Side-chain chemistry at a minibinder interface with a bacterial replication modulator

A surface that combines carboxylates, aromatic rings and exposed backbone poses a mixed chemical problem, since a partner must fit the nonpolar parts while compensating polar groups for the water they lose. The negative modulator of initiation of replication from Pseudomonadota presents such a surface, approached here by an 87-residue minibinder. All structures and binding effects described are calculated, and none is measured.

Target sequence: MRALPAASASPSVELEKAAPVQRPRDRVRAVRELLLSDEYAEQNKAVNRFMLVLSTLYTLDAAGFAAATEALTGRTRTYFAGDQQTLLANGTHTKPKHVPGTPYWVITNTNTGRKRSMIEHIMQAMQFPAELIEKVCGTV

Starting binder sequence: QQDGDGDDQNANENQVNPNEGSPEYAYWETMVQLYRRIRRLVARLRATSSRRRSARLRRQIRRLSRQFRATFRLLLIAMARRRAAQQ

Here is the predicted structure of the unmutated complex.
């Protein structure tokens, strides 16, 4: 029986993977399946379709989503945050809502064009095909 | 292009009761809705004989289940933060 001192300088990097990054074809399929789903079709308000898209994009690639939202919040407004209070403090009556299945909150007191622009930016940063981005934005 | 929304626009609707928008409440409501959606998808999965539709439903159920578990972890974290803030 031998004892070796463990001088591990860093923990395993594999523990930082909260969700696996899927192949591009699998991500495109998942978004197309969302658009065709009964759940999506049942939403009669742009805000609800917007939230379903955001939840889906995060679940497909959490790291890519995080990078995309950081790029978006570098503008004159804060659209996303990790807590409700940050969004409440960044403006009056922004109507922050939790994005299901994610640590993100998003302002929802925005017009439909703004919601489409946010989706477009996020999907572009996550490297989705332009044709699919246009289809998703057209449904919101 | 006005649909009642706008950047920096002041909305009066839910401003008088922010406590109903607490993180714990939002996470709990999200979990209830995810549970209901999963149940509906499981029922549809049991009712279909289509191999392609079954595969699609199983992928959707897995995705929603991950979202449910992730939201549960957020609820536990929010509860722990509230307890620590009250000491």
């Amino acid at each position: 029986m031998r004892a070796l001192p463990a001088a591990s300088a860093s923990p395993s990097v594999e523990l930082e993977k909260a969700a696996p990054v899927q192949r591009p074809r699998d991500r495109v399929r998942a978004v197309r399946e969302l658009l065709l789903s009964d759940e999506y079709a049942e939403q009669n308000k742009a805000v609800n379709r917007f939230m379903l898209v955001l939840s889906t994009l995060y679940t497909l690639d959490a790291a890519g989503f995080a990078a995309a939202t950081e790029a978006l919040t570098g503008r004159t407004r804060t659209y996303f945050a990790g807590d409700q209070q940050t969004l409440l403090a960044n403006g009056t009556h922004t109507k922050p809502k939790h994005v299901p299945g994610t640590p993100y909150w998003v302002i929802t007191n925005t017009n439909t064009g703004r919601k489409r622009s946010m989706i477009e930016h996020i999907m572009q940063a996550m490297q989705f095909p332009a044709e699919l981005i246009e289809k998703v934005c057209g449904t919101v | 292009q006005q649909d009642g929304d706008g950047d920096d626009q002041n909305a009066n609707e839910n401003q008088v009761n922010p406590n109903e928008g607490s993180p714990e409440y939002a996470y709990w409501e999200t979990m209830v809705q995810l549970y209901r959606r999963i149940r509906r998808l499981v029922a549809r999965l049991r009712a279909t004989s289509s191999r392609r539709r079954s595969a699609r439903l199983r992928r959707q159920i897995r995705r929603l289940s991950r979202q449910f578990r992730a939201t549960f972890r957020l609820l536990l974290i929010a509860m722990a933060r509230r307890r620590a803030a009250q000491q």

Initially, arginines on the binder's second and third helices face target Glu33, Asp38, Glu39 and Glu42, while the second helix also meets target His98, Pro100 and Trp105. Each trial makes two binder replacements in the template, the best design so far, and is judged against it.

The first trial combines p.Asp5Asn, at a loop residue resting against target Asn111, with p.Asp8Trp, at a first-helix position without lasting contact. Predicted binding is reduced. Neither new residue engages the target, and in the shifted pose binder Tyr27 stops packing on target Trp105, so the cost may be indirect.

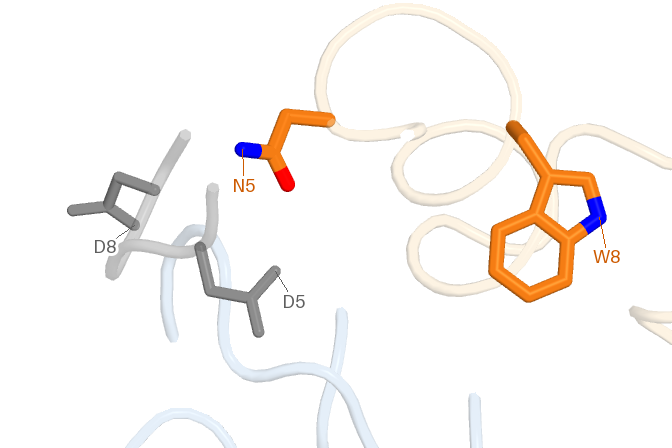
The p.Asp5Asn and p.Asp8Trp sites, old binder overlaid on the new pose, with old side chains gray, new ones orange and no target residue (blue elsewhere) near enough to draw. Here and below, any dashes link polar atoms that lie close in one sampled model; the text counts only contacts that most of the models share.

Next come p.Tyr27Leu and p.Arg63Glu. The second-helix tyrosine lies against target His98 and Trp105, hydrogen-bonding to the latter, and the third-helix arginine touches target Thr59. Predicted binding is sharply reduced, and no reliable pose emerges. Leucine lacks both ring and hydroxyl, while glutamate reverses a charge on the helix facing the acidic patch; either could be responsible.

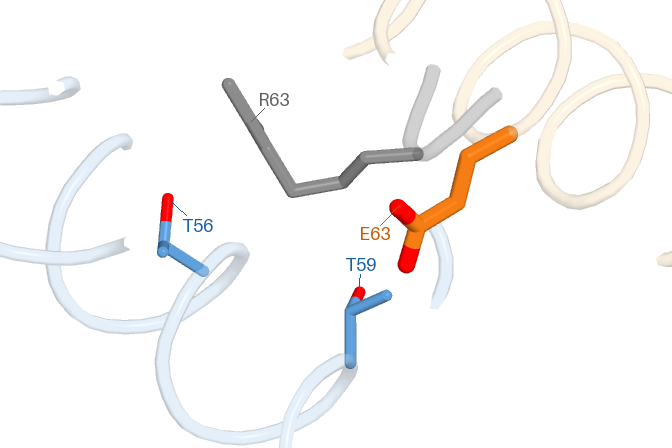
The p.Arg63Glu replacement, overlaid on the earlier pose, beside target Thr56 and Thr59.

In the third trial, p.Asp3Asn alters a loop residue grazing target Asn111, and p.Gln15Phe a first-helix residue with no stable partner. The pair reduces predicted binding. Neither new side chain holds a contact, and as the binder moves its Glu13 loses a salt bridge to target Lys95. The cause remains unclear.

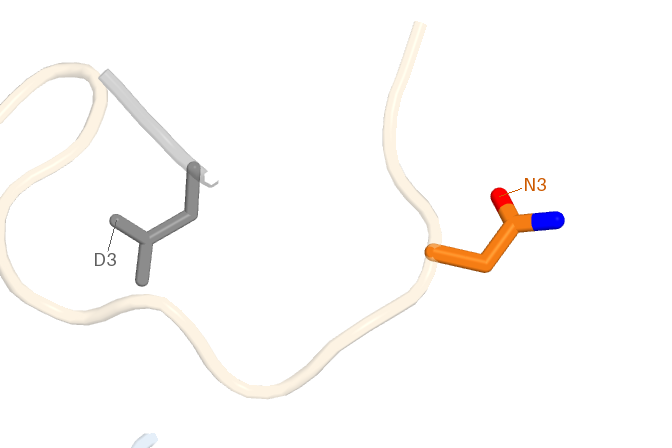
The p.Asp3Asn site, old binder overlaid on the new pose, with no target residue in range.

The same lightly engaged aspartate is varied in p.Asp3His, alongside p.Ala11Thr at a noncontacting first-helix position. Predicted binding is essentially unchanged. Both new residues stay free, and the shifted pose lacks the Glu13 bridge and binder Gln67's hydrogen bond to the target Ser55 backbone, suggesting that both interactions are dispensable.

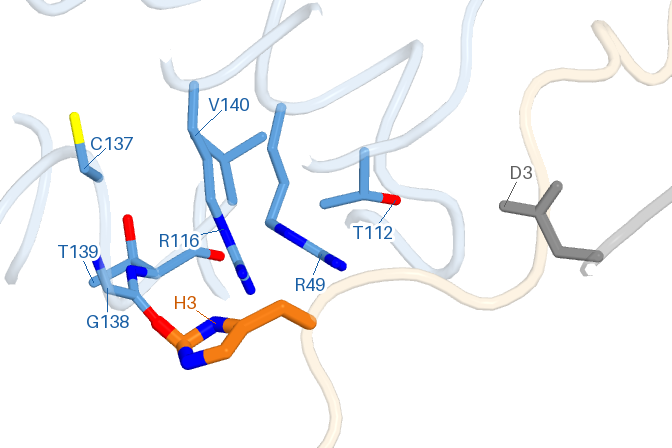
The p.Asp3His site, old binder overlaid on the new pose, near target Arg49, Thr112 and Arg116.

The fifth trial pairs p.Asp7Trp in the first helix with p.Arg66Asn in the third. The aspartate brushes target Thr110, and the arginine brushes target Gln22 and Thr59. Here predicted binding is reduced. The indole packs on target Arg77, Thr94 and Ile107, but the asparagine finds no partner, and binder Glu13, Arg63 and Gln67 each lose a contact. The new packing may come at the expense of fit elsewhere.

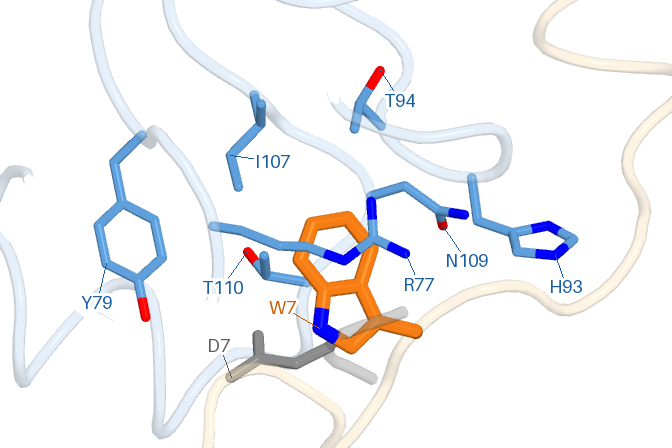
The p.Asp7Trp replacement among target Arg77, Thr94, Ile107 and Thr110.

Then p.Gln15Glu, at a noncontacting position, accompanies p.Ala26Ile, where the second helix rests on target Trp105. A reduction in predicted binding follows. The glutamate remains unpaired and the isoleucine still meets Trp105, but binder Tyr27 no longer packs there, and the Glu13 bridge goes. A rigid, β-branched neighbor may disturb the tyrosine's seating.

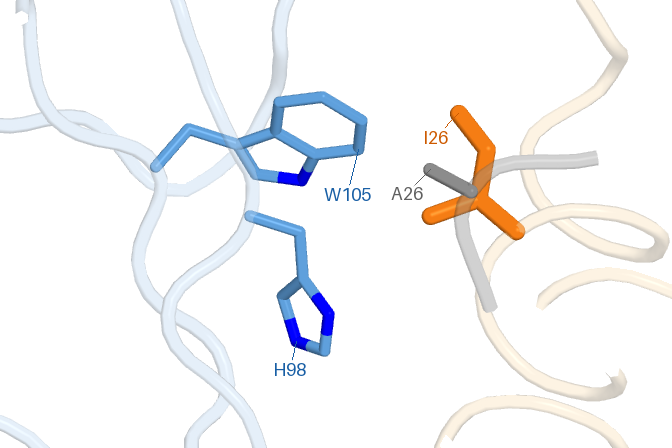
The p.Ala26Ile replacement beside target His98 and Trp105.

The seventh trial makes p.Arg37Asn, at a second-helix residue salt-bridged to target Glu39, and p.Arg56Trp, at a third-helix residue lying against target Glu33. Predicted binding is greatly reduced, leaving no dependable pose. Removing two long cations from an acidic surface plausibly costs electrostatic attraction, although their shares cannot be separated.

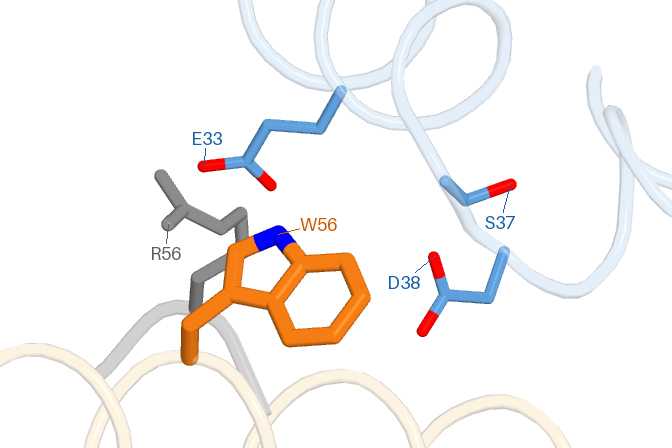
The p.Arg56Trp replacement near target Glu33, Ser37 and Asp38.

With p.Arg37Tyr and p.Arg63Tyr, aromatic rings replace the partners of target Glu39 and Thr59, respectively. Again predicted binding is greatly reduced and the pose is uncertain. Tyrosine can donate a hydrogen bond but, like asparagine, cannot form the ion pair with Glu39, which may account for part of the loss.

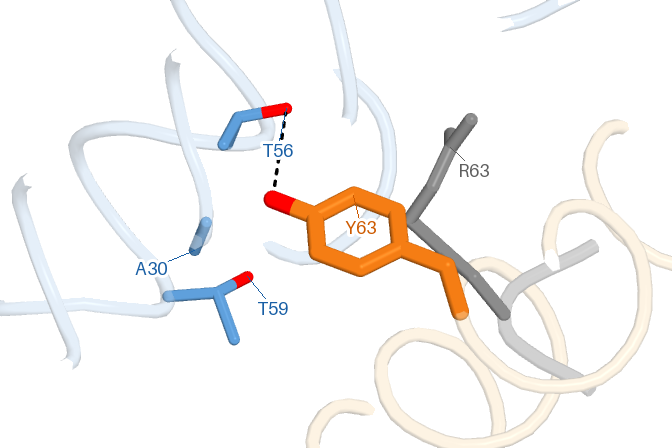
The p.Arg63Tyr replacement near target Ala30, Thr56 and Thr59.

The ninth trial joins p.Tyr27Gln, at the contact with target His98 and Trp105, to p.Gln60Leu, at a third-helix residue skimming target Glu33 and Ser37. Predicted binding is much reduced, with no trustworthy arrangement of the chains. Neither polar glutamine here nor nonpolar leucine earlier supplies a ring at binder position 27, which suggests a need for aromatic packing, though neither is tested alone.

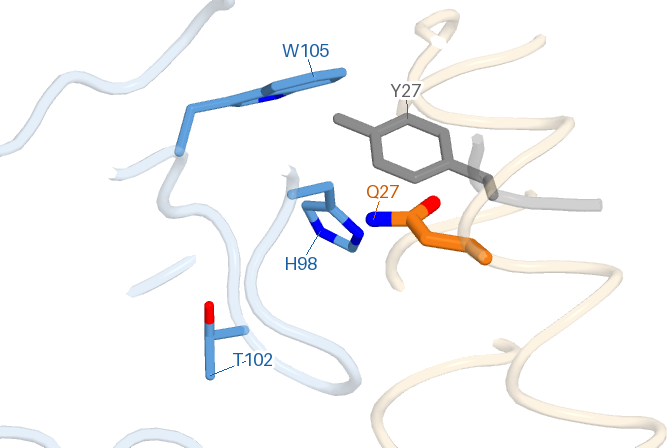
The p.Tyr27Gln replacement beside target His98, Thr102 and Trp105.

The tenth trial introduces p.Ser22Thr, in a noncontacting loop position, and p.Thr30Ser, where the second helix hydrogen-bonds to target His98 and packs on Pro100. Predicted binding is improved, and this variant becomes the template. Thr22 stays free, while Ser30 keeps the proline contact without the hydrogen bond. In the adjusted pose, binder Leu74 reaches target Leu15 and the Glu13 bridge disappears. Losing a methyl group may ease the fit, but the loop change could equally contribute.

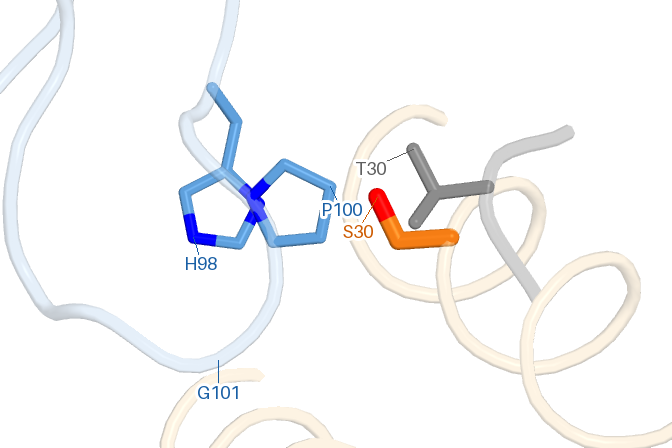
The p.Thr30Ser replacement beside target His98, Pro100 and Gly101.

On this template, p.Ala11Gly changes a free first-helix position, and p.Gln67Met a third-helix residue that hydrogen-bonds to target Thr59 and touches Gly101. The combination reduces predicted binding. Gly11 makes no contact, and methionine packs on target Ser55, Thr59 and Gly101 without the hydrogen bond. Nonpolar contact may be a poor substitute here, or glycine may loosen the first helix.

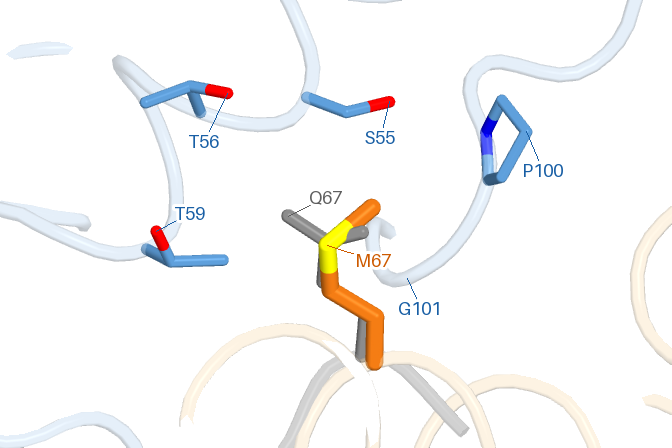
The p.Gln67Met replacement among target Ser55, Thr59 and Gly101.

The twelfth trial applies p.Glu13Gly and p.Glu29Gln, in the first and second helices, where neither glutamate has a steady target partner in the template. Predicted binding is markedly reduced. The new residues are also unengaged, yet the binder shifts, separating its Gln67 from target Thr59 and its Ala70 from target Gly101. Local contacts offer no explanation; an effect on the binder's fold is possible.

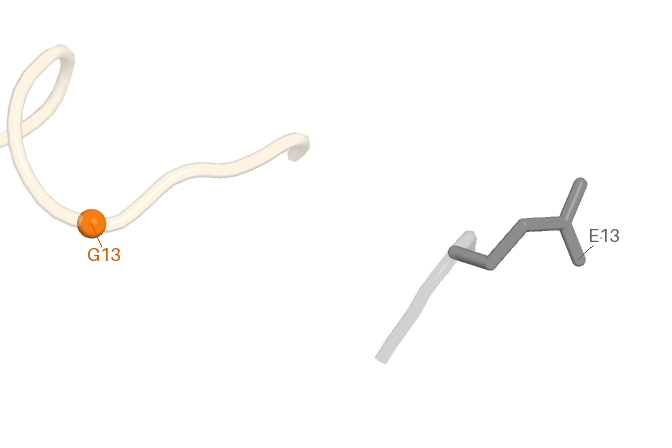
The p.Glu13Gly site, old binder overlaid on the new pose, with no target residue in range.

Two second-helix side chains shrink in p.Ala26Gly and p.Leu41Ala. The alanine packs on target Trp105, whereas the leucine has no persistent target contact. Predicted binding is greatly improved, and the variant is adopted as the template. Gly26 only grazes target His98 and Trp105, and Ala41 remains unengaged. The binder settles differently, its Asp7 pairing with target Lys45, its Gly21 backbone bonding to target Gln84 and its Gln60 to target Glu39, while Arg59 and Ala70 give up packing contacts. Reduced bulk may permit this reseating, but neither replacement can be credited alone.

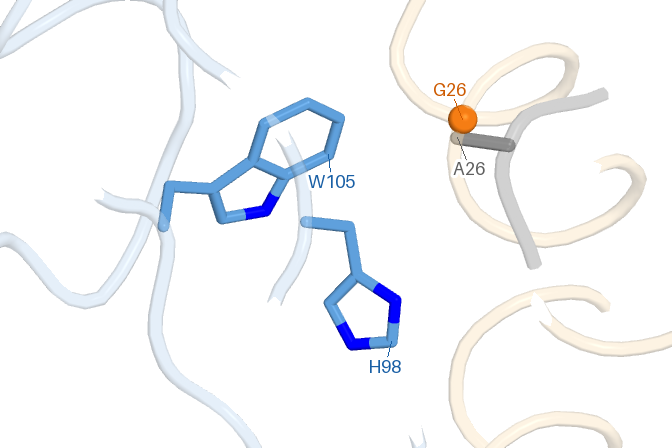
The p.Ala26Gly replacement beside target His98 and Trp105.

The fourteenth trial makes p.Arg59Ala and p.Thr71Val in the third helix. The arginine bridges to target Glu33, despite the like charge of target Arg29 nearby; the threonine touches target His98 and hydrogen-bonds to the target Gly101 backbone. Predicted binding is strongly reduced. Alanine makes no contact, and valine retains only the packing. Binder Pro23 and Ser30 gain packing, but the bridges from binder Asp7 to target Lys45 and binder Arg44 to target Glu42 break. Shape alone seems not to compensate for the lost polar interactions.

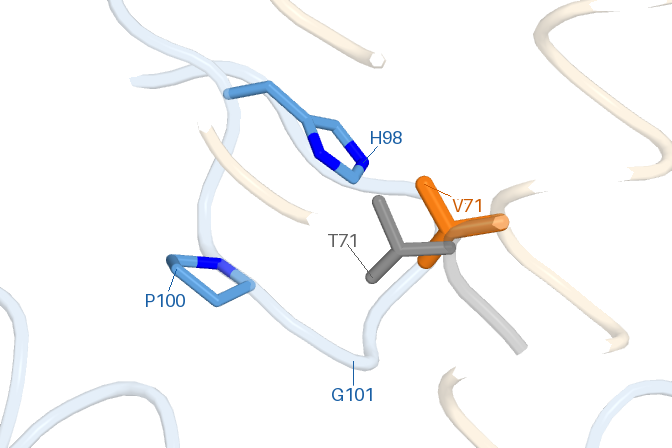
The p.Thr71Val replacement beside target His98, Pro100 and Gly101.

Next, p.Gly26Glu adds a side chain at the edge of target His98 and Trp105, while p.Arg40Gln alters a second-helix residue salt-bridged to target Glu42. Predicted binding stays about the same. The glutamate packs on both rings, pairs with target Lys97 and hydrogen-bonds to the His98 backbone. The glutamine scarcely reaches Glu42, and binder Asp5 and Asp7 lose their bridges to target Lys115 and Lys45. Gains and losses may cancel, and position 26 evidently can accommodate a larger residue.

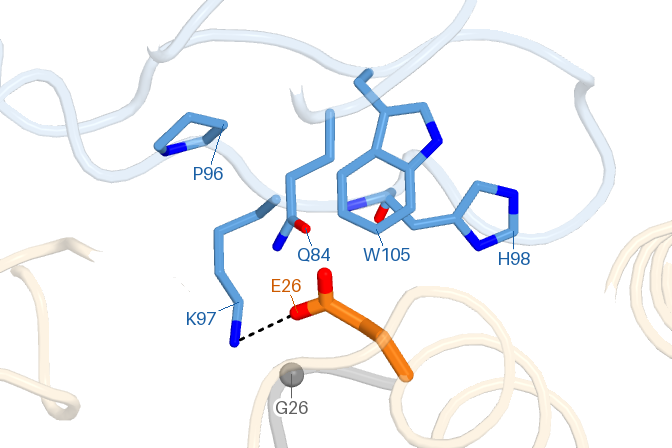
The p.Gly26Glu replacement among target Lys97, His98 and Trp105.

The sixteenth trial couples p.Asn12Ser, at a free first-helix position, with p.Leu74Pro, where the third helix lightly touches target His98, Thr102 and Pro103. Predicted binding is severely reduced. Neither new residue holds a contact, binder Thr71 leaves target His98, and binder Asp7 and Arg63 lose their bridges to target Lys45 and Glu39. Proline, lacking an amide hydrogen, probably distorts the helix.

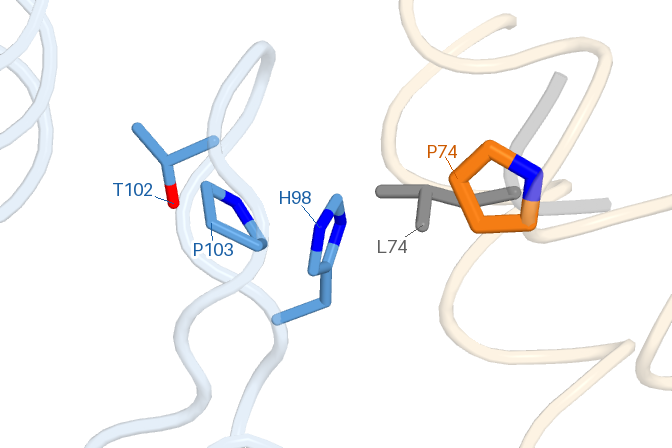
The p.Leu74Pro replacement near target His98, Thr102 and Pro103.

The best design overall comes from the thirteenth trial and carries p.Ser22Thr, p.Ala26Gly, p.Thr30Ser and p.Leu41Ala. Its predicted binding is greatly improved over the start, and its interface is modelled with confidence.

Final binder sequence: QQDGDGDDQNANENQVNPNEGTPEYGYWESMVQLYRRIRRAVARLRATSSRRRSARLRRQIRRLSRQFRATFRLLLIAMARRRAAQQ

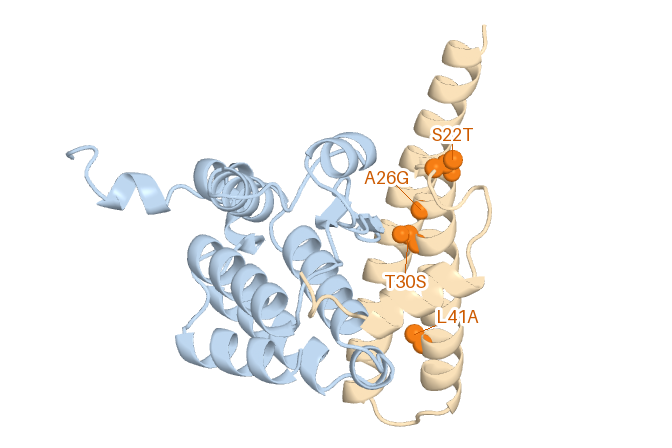
The final complex, with the target pale blue, the binder pale orange and side chains differing from the start as orange spheres.

For this target, the predictions favor long cationic side chains along the acidic patch. Binder Arg37 and Arg63 pair with target Glu39, Arg40 and Arg44 with Glu42, Arg44 and Arg53 with Asp38, and Arg59 with Glu33, against which Arg56 also packs. They also favor tyrosine at binder position 27 against target His98 and Trp105, and serine at 30, which in the final model touches target Pro100 and again hydrogen-bonds to His98. Polar side chains at binder positions 67 and 71 satisfy target Thr59 and the Gly101 backbone, while binder Asp5 and Asp7 meet target Lys115 and Lys45.

Small residues at binder positions 26 and 41 are favored together, although glutamate at 26 is tolerated alongside glutamine at 40. Because every trial changes two residues, individual preferences remain inferences. The predictions argue against stripping arginines from the acidic patch, removing the ring at 27, exchanging hydrogen bonds for nonpolar packing at 67 or 71, and placing glycine in the first helix or proline in the third.